# Mutating a minibinder along a strand of TsaE

The surface covered by the binder was an exposed β-strand, with its flanking loops and a nearby helix, on the tRNA threonylcarbamoyladenosine biosynthesis protein TsaE from Verrucomicrobiota. All structures and outcomes here came from computation, not experiment.

Target sequence: MDTFISNSVEDTIAAGRALGSSARAGDVVALLGDLGAGKTHFVKGVVAGVRSDVVVTSPTFTLVHEYEGGTLPVYHFDFFRLISPDAVLRLGLDEYLDGAGISLIEWADRFPEVLPRRTRWIRFGICSGTQREIREELGQ

Starting binder, 74 residues: RRRFYLLKIRFFEPNGQRASELIQFYDDEVDEFLDYLRETIEEGRERGSRYIIYAGDDDDDDDAEILRYLLRRL

This is the structural model for those sequences.
């Protein structure tokens, strides 16, 4: 519903921190947008917002990162490399989404059918230089 | 259908924090993944982390088999 204009990596991290500070178990947030649009920096913000010190990365082969040490776990998914939903179904996606933490899903629009209706959809757009648009959309 | 493997790596950091990565790679990416895994383990070792690697799916013998293959080559 709200649109936020980010002028820097720090602004994008601050937006994620705001979400993380109010996160509740079972929250599901889909992060949409092109490479370089700020999705992983937003995840860094969320991890900081739950007061975890774990380093956030986006490595090539990782399907899910589990970040602990904060007020609740952060489950960071990346669907980018998936050809089908089989991998997430085999790993027990519902146990994460209905579990103790907040789930953040990059490239979630590849398989929107596996996500619950409560999922919040946030789009990251590249405006210019370091400027990004962060906008919550109605569901997929 | 392209065959894939699931592995889990759990890291135990010197500060007591834990992190897990659930990993998916296709059977034509095994050599590329082995290079990635060697780098990931070395980076962890440099920061004092310990790790445990598991097969990702208890019901899939292929995950256990690929894990054994990789461990012999680390």
């Amino acid at each position: 519903m709200d649109t936020f204009i980010s002028n820097s990596v720090e602004d994008t991290i601050a937006a994620g921190r705001a979400l993380g500070s109010s996160a509740r178990a079972g929250d599901v947030v889909a992060l949409l947008g092109d490479l370089g649009a700020g999705k992983t920096h937003f995840v860094k913000g969320v991890v900081a917002g739950v007061r975890s010190d774990v380093v956030v990365t986006s490595p090539t082969f990782t399907l899910v990162h589990e970040y602990e040490g904060g007020t609740l776990p952060v489950y960071h998914f990346d669907f980018f490399r998936l050809i089908s939903p089989d991998a997430v179904l085999r790993l027990g996606l519902d146990e994460y989404l209905d579990g103790a933490g907040i789930s953040l899903i990059e490239w979630a629009d590849r398989f929107p059918e596996v996500l619950p209706r409560r999922t919040r959809w946030i789009r990251f757009g590249i405006c210019s230089g370091t400027q990004r648009e962060i906008r919550e959309e109605l569901g997929q | 259908r392209r065959r894939f493997y699931l592995l889990k790596i759990r890291f135990f950091e010197p500060n007591g924090q834990r992190a897990s990565e659930l990993i998916q790679f296709y059977d034509d990416e095994v050599d590329e993944f082995l290079d990635y895994l060697r780098e990931t383990i070395e980076e962890g070792r440099e920061r004092g982390s310990r790790y445990i690697i598991y097969a990702g799916d208890d019901d899939d013998d292929d995950d256990a088999e690929i894990l054994r293959y990789l461990l012999r080559r680390l």

The binder's second strand paired with the target backbone from Phe61 to Glu66. Its first helix lay against target Phe61, and its first strand against the target helix bearing Arg90. Each mutant was made from, and compared with, the incumbent, the best design up to that point.

## Phe33 to Ala and Asp60 to Ser

Phe33, in the binder's first helix, rested on target Phe61, and Asp60, in a loop, formed a salt bridge with target Arg90. The mutant scored far below the incumbent and could not be placed reliably. Losing either the aromatic packing or the charge pair could have been responsible.

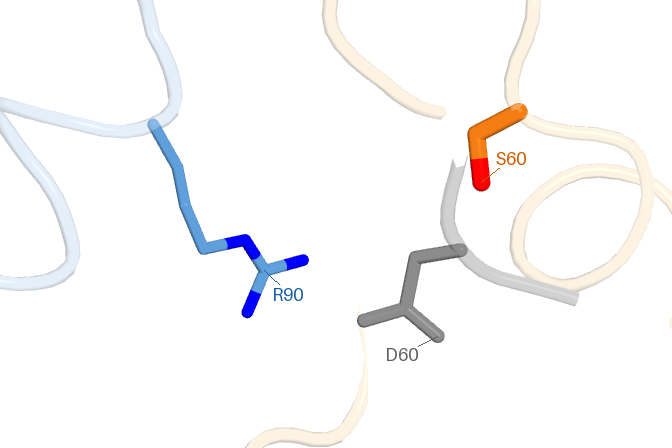
Asp60 to Ser near target Arg90, overlaid on the earlier pose, with the old side chain gray, the new one orange and target residues blue. Each close-up shows one of several predicted models, with close polar atoms joined by dashes; some don't hold up in repeat predictions, and the text doesn't count them.

## Ile23 to Val and Phe25 to Tyr

Both second-strand residues leaned on target Phe61. The mutant scored level with the incumbent. Both replacements kept that contact, as might be expected of conservative changes, and Val23 also reached target Thr62.

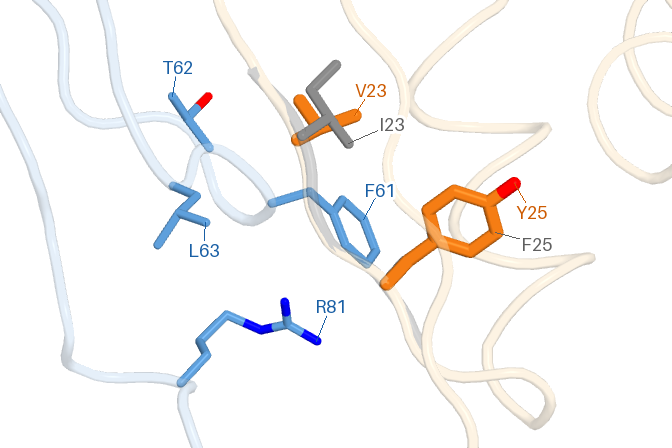
Ile23 to Val and Phe25 to Tyr, with target Phe61 and Thr62.

## Phe4 to Trp and Gln24 to Glu

First-strand Phe4 covered target Asp86, Ala87 and Arg90. Gln24 paired with the backbone of target Phe61, touched Leu63 and hydrogen-bonded to Arg81. This was a poorer predicted binder, with no dependable pose. The larger ring may have been crowded, or the new charge poorly accommodated.

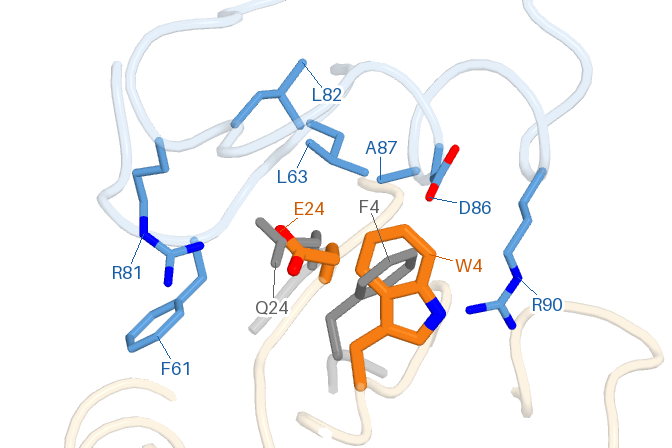
Phe4 to Trp and Gln24 to Glu, with target Phe61, Arg81, Asp86 and Arg90.

## Gln17 to Phe

Gln17, early in the second strand, lay against target Asp53 and Val54. The mutation was computed to be neutral. The ring additionally reached target Ser52 and Gly69, but broader coverage of these loops brought no evident gain.

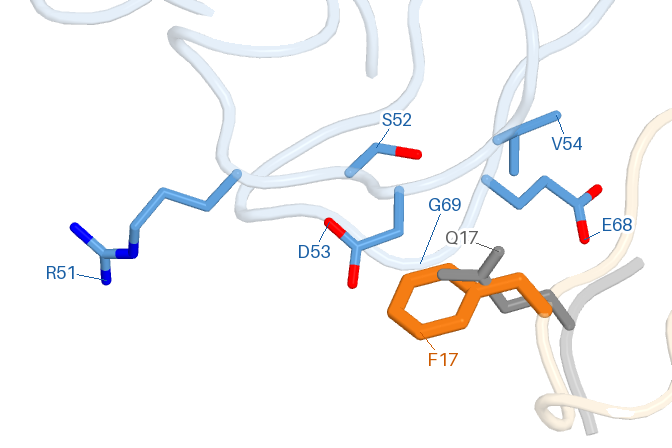
Gln17 to Phe, with target Ser52, Asp53, Val54 and Gly69.

## Ala19 to Trp and Asp63 to Thr

Second-strand Ala19 grazed target Val54 and Glu66, while Asp63, in the second helix, paired with target Arg90. The mutant scored about the same as the incumbent. Trp19 settled against target Val54 and His65, perhaps offsetting the salt bridge that Thr63 gave up.

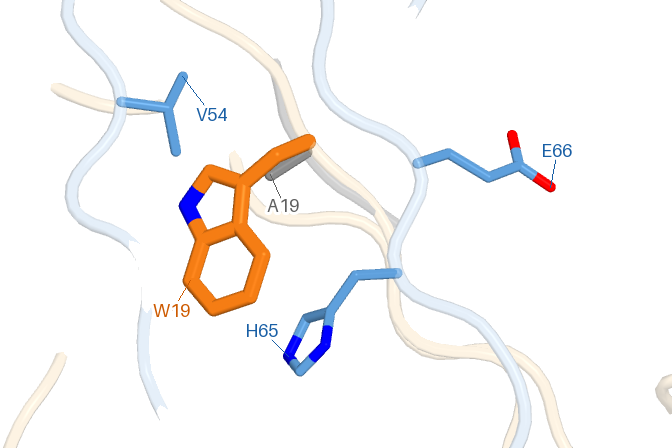
Ala19 to Trp, with target Val54, His65 and Glu66.

## Tyr26 to Asp

At the end of the second strand, Tyr26 hydrogen-bonded to the backbone of target Arg81 and Ile83 and leaned on Ile83. The change was computed to be unfavorable. Asp26 made no lasting contact, probably being too short to reach the backbone and too polar to cover isoleucine.

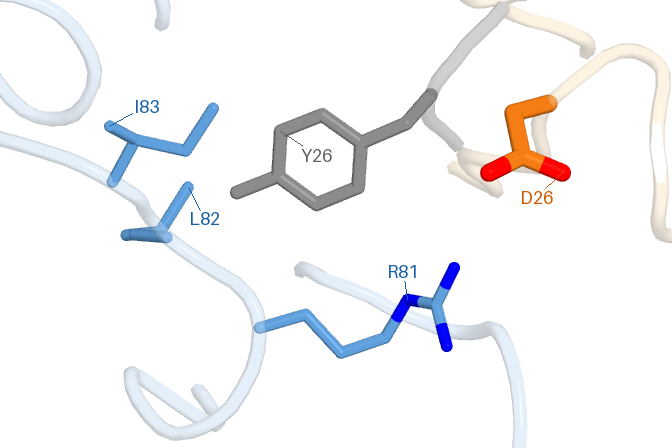
Tyr26 to Asp, with target Arg81, Leu82 and Ile83.

## Leu22 to Asn and Glu29 to Tyr

Mid-strand Leu22 paired with the backbone of target Leu63 and Val64 and lay against Val64 and Leu91. Loop residue Glu29 touched target Phe61 and formed a salt bridge with Arg81. The mutant scored below the incumbent. Asn22 kept its contacts and added hydrogen bonds to target Glu66 and Tyr96, but Tyr29 lost the salt bridge. That loss, or an amide among hydrophobic neighbors, may have been the cost.

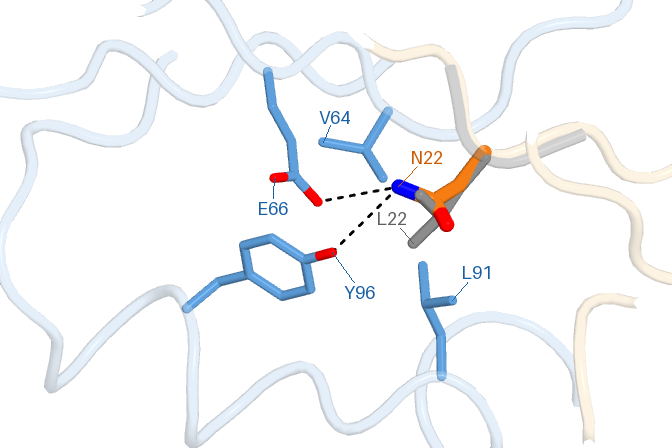
Leu22 to Asn, with target Val64, Glu66, Leu91 and Tyr96.

## Ala19 to Ser and Ser20 to Asn

Ala19 made only glancing contact, and Ser20 paired with the backbone of target Glu66. Predicted binding was essentially unchanged. Asn20 added hydrogen bonds to target Glu66 and Glu68, which may have gained little over bonds to water.

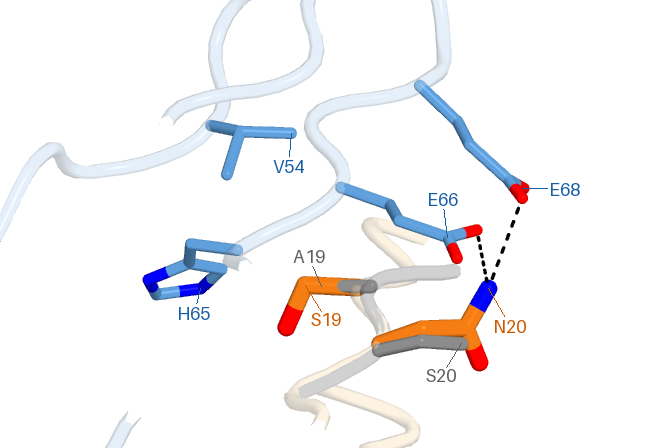
Ala19 to Ser and Ser20 to Asn, with target Val54, Glu66 and Glu68.

## Leu22 to Trp

This mutation replaced the leucine lying against target Val64 and Leu91. The mutant was a better predicted binder and became the incumbent. Trp22 preserved the pairing and packing and hydrogen-bonded to target Tyr96. Asn22 had also bonded to that tyrosine, so the advantage plausibly lay in combining the bond with a broad hydrophobic face.

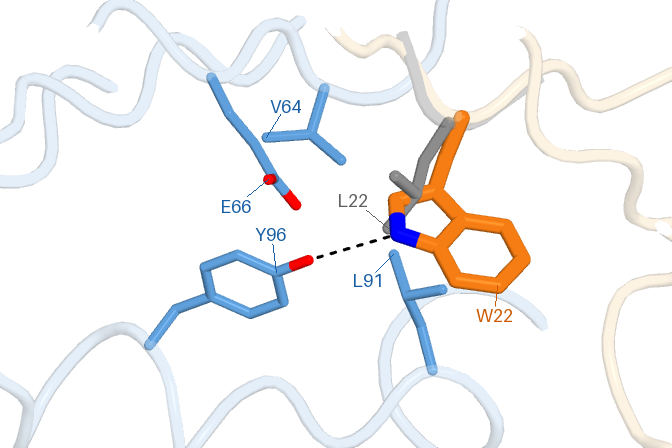
Leu22 to Trp, with target Val64, Leu91 and Tyr96.

## Glu43 to Arg

Glu43, in the first helix, had no persistent target contact. The charge reversal was computed to be neutral. Arg43 likewise stayed clear of the target.

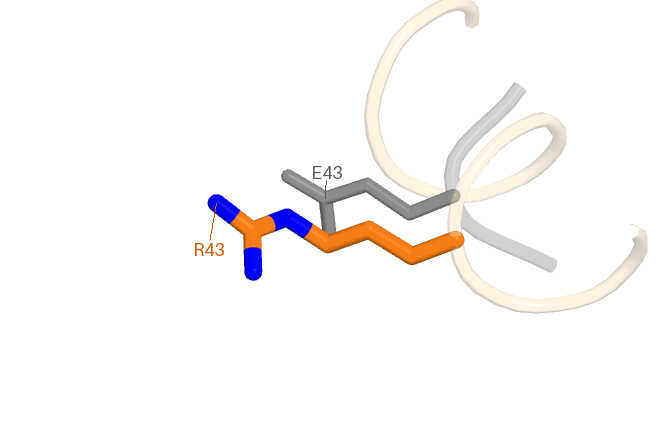
Glu43 to Arg, with no target residue near enough to draw.

## Phe33 to Ala

Here the ring resting on target Phe61 was removed on its own. The mutant was a far poorer predicted binder and had no trustworthy pose. In this background, the ring apparently helped seat Phe61 or support the binder's own helix.

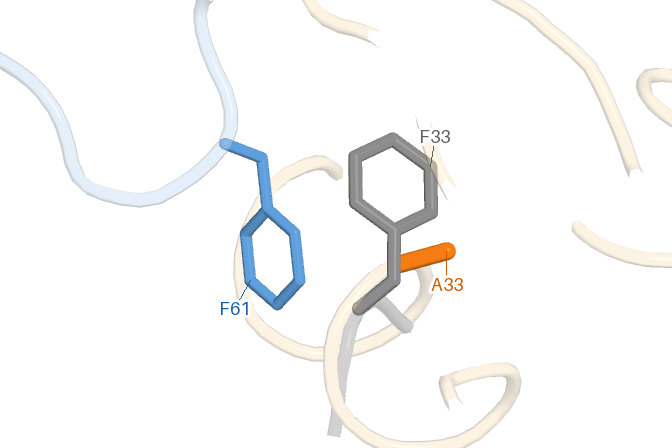
Phe33 to Ala near target Phe61, overlaid on the earlier pose.

## Tyr36 to Asn

Tyr36, a helical turn further along, covered target Pro59 and Phe61. The mutant scored on a par with the incumbent. Asn36 still touched both, suggesting that a ring was dispensable here.

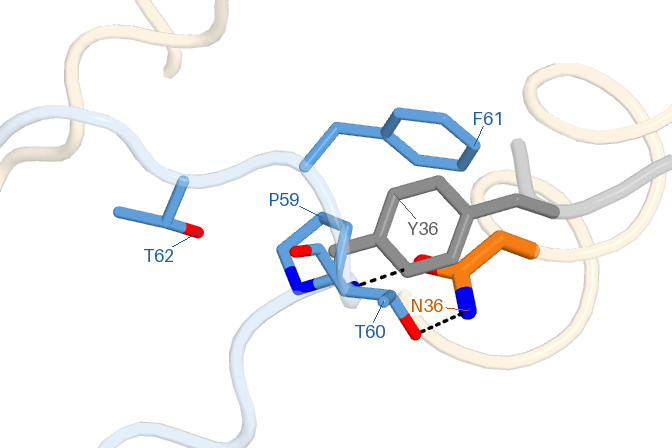
Tyr36 to Asn, with target Pro59 and Phe61.

## Leu6 to Ala and Glu29 to Asp

First-strand Leu6 lay against target Arg90, and Glu29 contacted target Phe61 and Arg81. Shortening both was computed to be strongly unfavorable, leaving the pose uncertain. Alanine may have left a gap, or aspartate fallen short of Arg81.

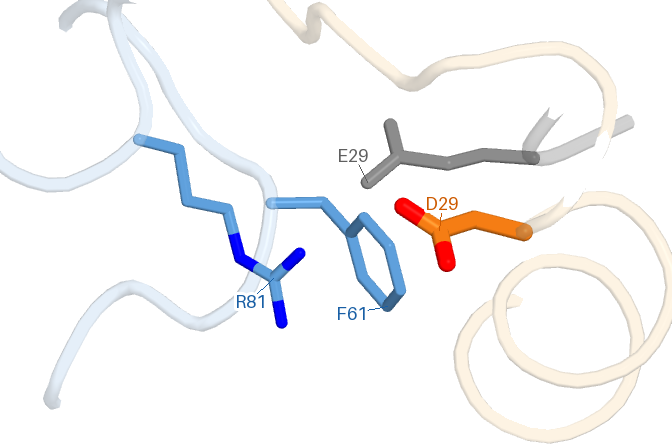
Glu29 to Asp, with target Phe61 and Arg81.

## Ala19 to His and Glu21 to Thr

Ala19 just brushed target Glu66, while Glu21 touched and hydrogen-bonded to target Thr62 and His65. The mutant scored above the incumbent and replaced it. His19 lay against target Val54 and His65 and took over hydrogen bonding to His65, while Thr21 kept the bond to Thr62. Binder Arg10 also gained a salt bridge with target Glu68. The pair may have fitted around His65 more snugly, though neither mutation was tested alone.

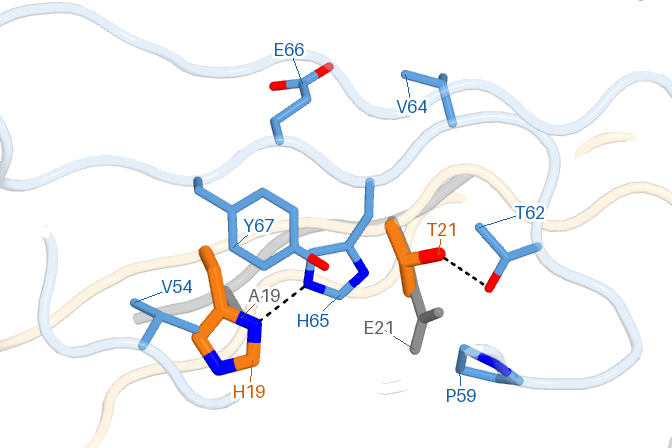
Ala19 to His and Glu21 to Thr, with target Val54, Thr62 and His65.

## Gln17 to Phe and Phe33 to Ala

Gln17 still lay on target Asp53 and Val54, and Phe33 on target Phe61. The combination was a better predicted binder and became the incumbent. Phe17 again extended to target Ser52 and Gly69, binder Asn15 hydrogen-bonded to target Asp53, and His19 reached target Tyr67. Ala33 hardly touched Phe61.

Separately, in earlier backgrounds, these mutations had been neutral and very damaging, respectively. A firmer hold around His19 may have made Phe33 dispensable, but the contacts did not fully explain the reversal.

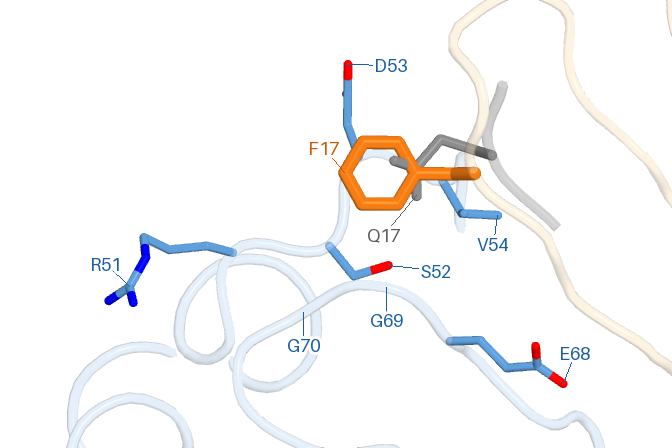
Gln17 to Phe, with target Ser52, Asp53, Val54 and Gly69.

## Thr21 to Met

Thr21 hydrogen-bonded to target Thr62 and touched His65. The mutant scored alongside the incumbent. Met21 lay against both, and binder Tyr36 picked up a hydrogen bond to Thr62, possibly compensating for the one lost.

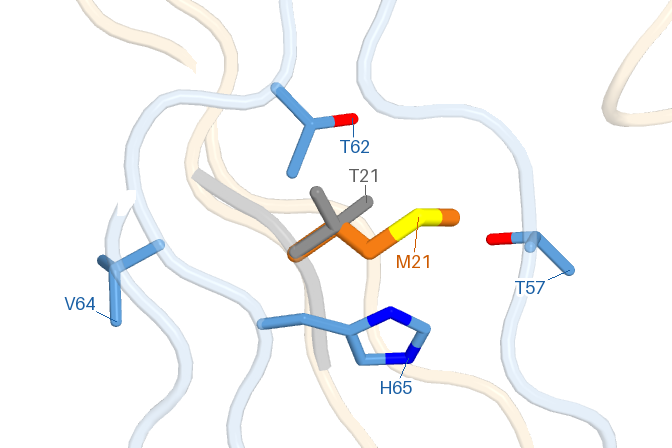
Thr21 to Met, with target Thr62 and His65.

## Thr21 to Met and Thr40 to Glu

The threonine beside target Thr62 and His65 was changed together with first-helix Thr40, which had no regular contact. Together they were computed to be neutral. Met21 packed as before, and Glu40 only skimmed target Pro59.

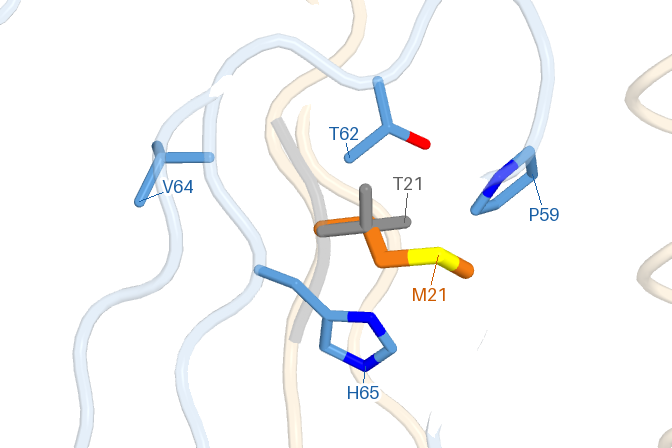
Thr21 to Met, with target Pro59, Thr62 and His65.

## Tyr36 to Met and Glu43 to Arg

Tyr36 now covered target Pro59, Thr60 and Phe61, while Glu43 remained outside the interface. The mutant was a comparable predicted binder. Met36 kept those contacts, again suggesting a tolerant position, and Arg43 found no partner.

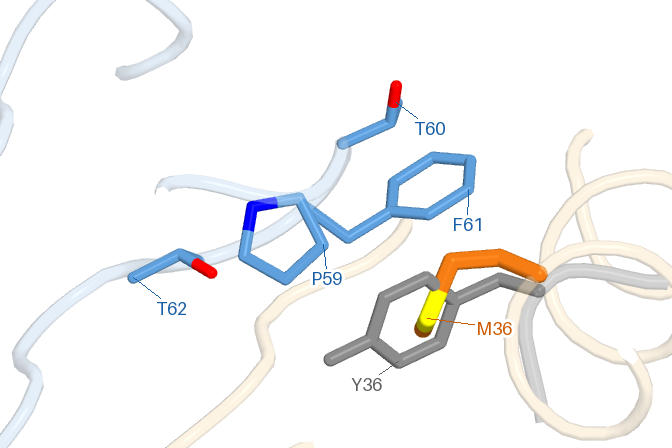
Tyr36 to Met, with target Pro59, Thr60 and Phe61.

## The final design

The best design carried Leu22 to Trp, Ala19 to His, Glu21 to Thr, Gln17 to Phe and Phe33 to Ala. It scored far above the start, with a confidently predicted interface.

Final sequence: RRRFYLLKIRFFEPNGFRHSTWIQFYDDEVDEALDYLRETIEEGRERGSRYIIYAGDDDDDDDAEILRYLLRRL

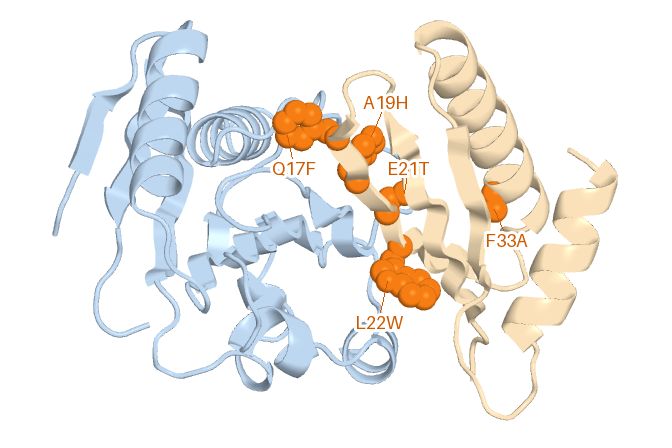
The final complex, with the target pale blue, the binder pale orange and the mutated side chains as orange spheres.

## What the predictions favored on TsaE

The predictions favored a binder strand paired along target Phe61 to Glu68, with tryptophan at binder position 22 covering target Val64 and Leu91 and bonding to Tyr96. His19 with Thr21 suited the surface around target His65, and methionine later served equally at 21. Phe17 covered the loops at target Asp53 and Gly69, although it was part of a gain only alongside Ala33.

Around target Phe61, Arg81 and Ile83, the favored designs kept hydrophobic residues at binder positions 23 and 25, along with Gln24, Tyr26 and the long acidic Glu29. They also kept Phe4 and Leu6 against the target's Arg90 helix. Support for positions 4, 6, 24 and 29 came only from double mutants. Positions 36 and 43 were tolerant.

The predictions argued against a short acid at 26, against shortening Leu6 and Glu29 together, and against removing Phe33 without the changes at 17, 19 and 21. Extra contacts alone often left predicted binding unchanged.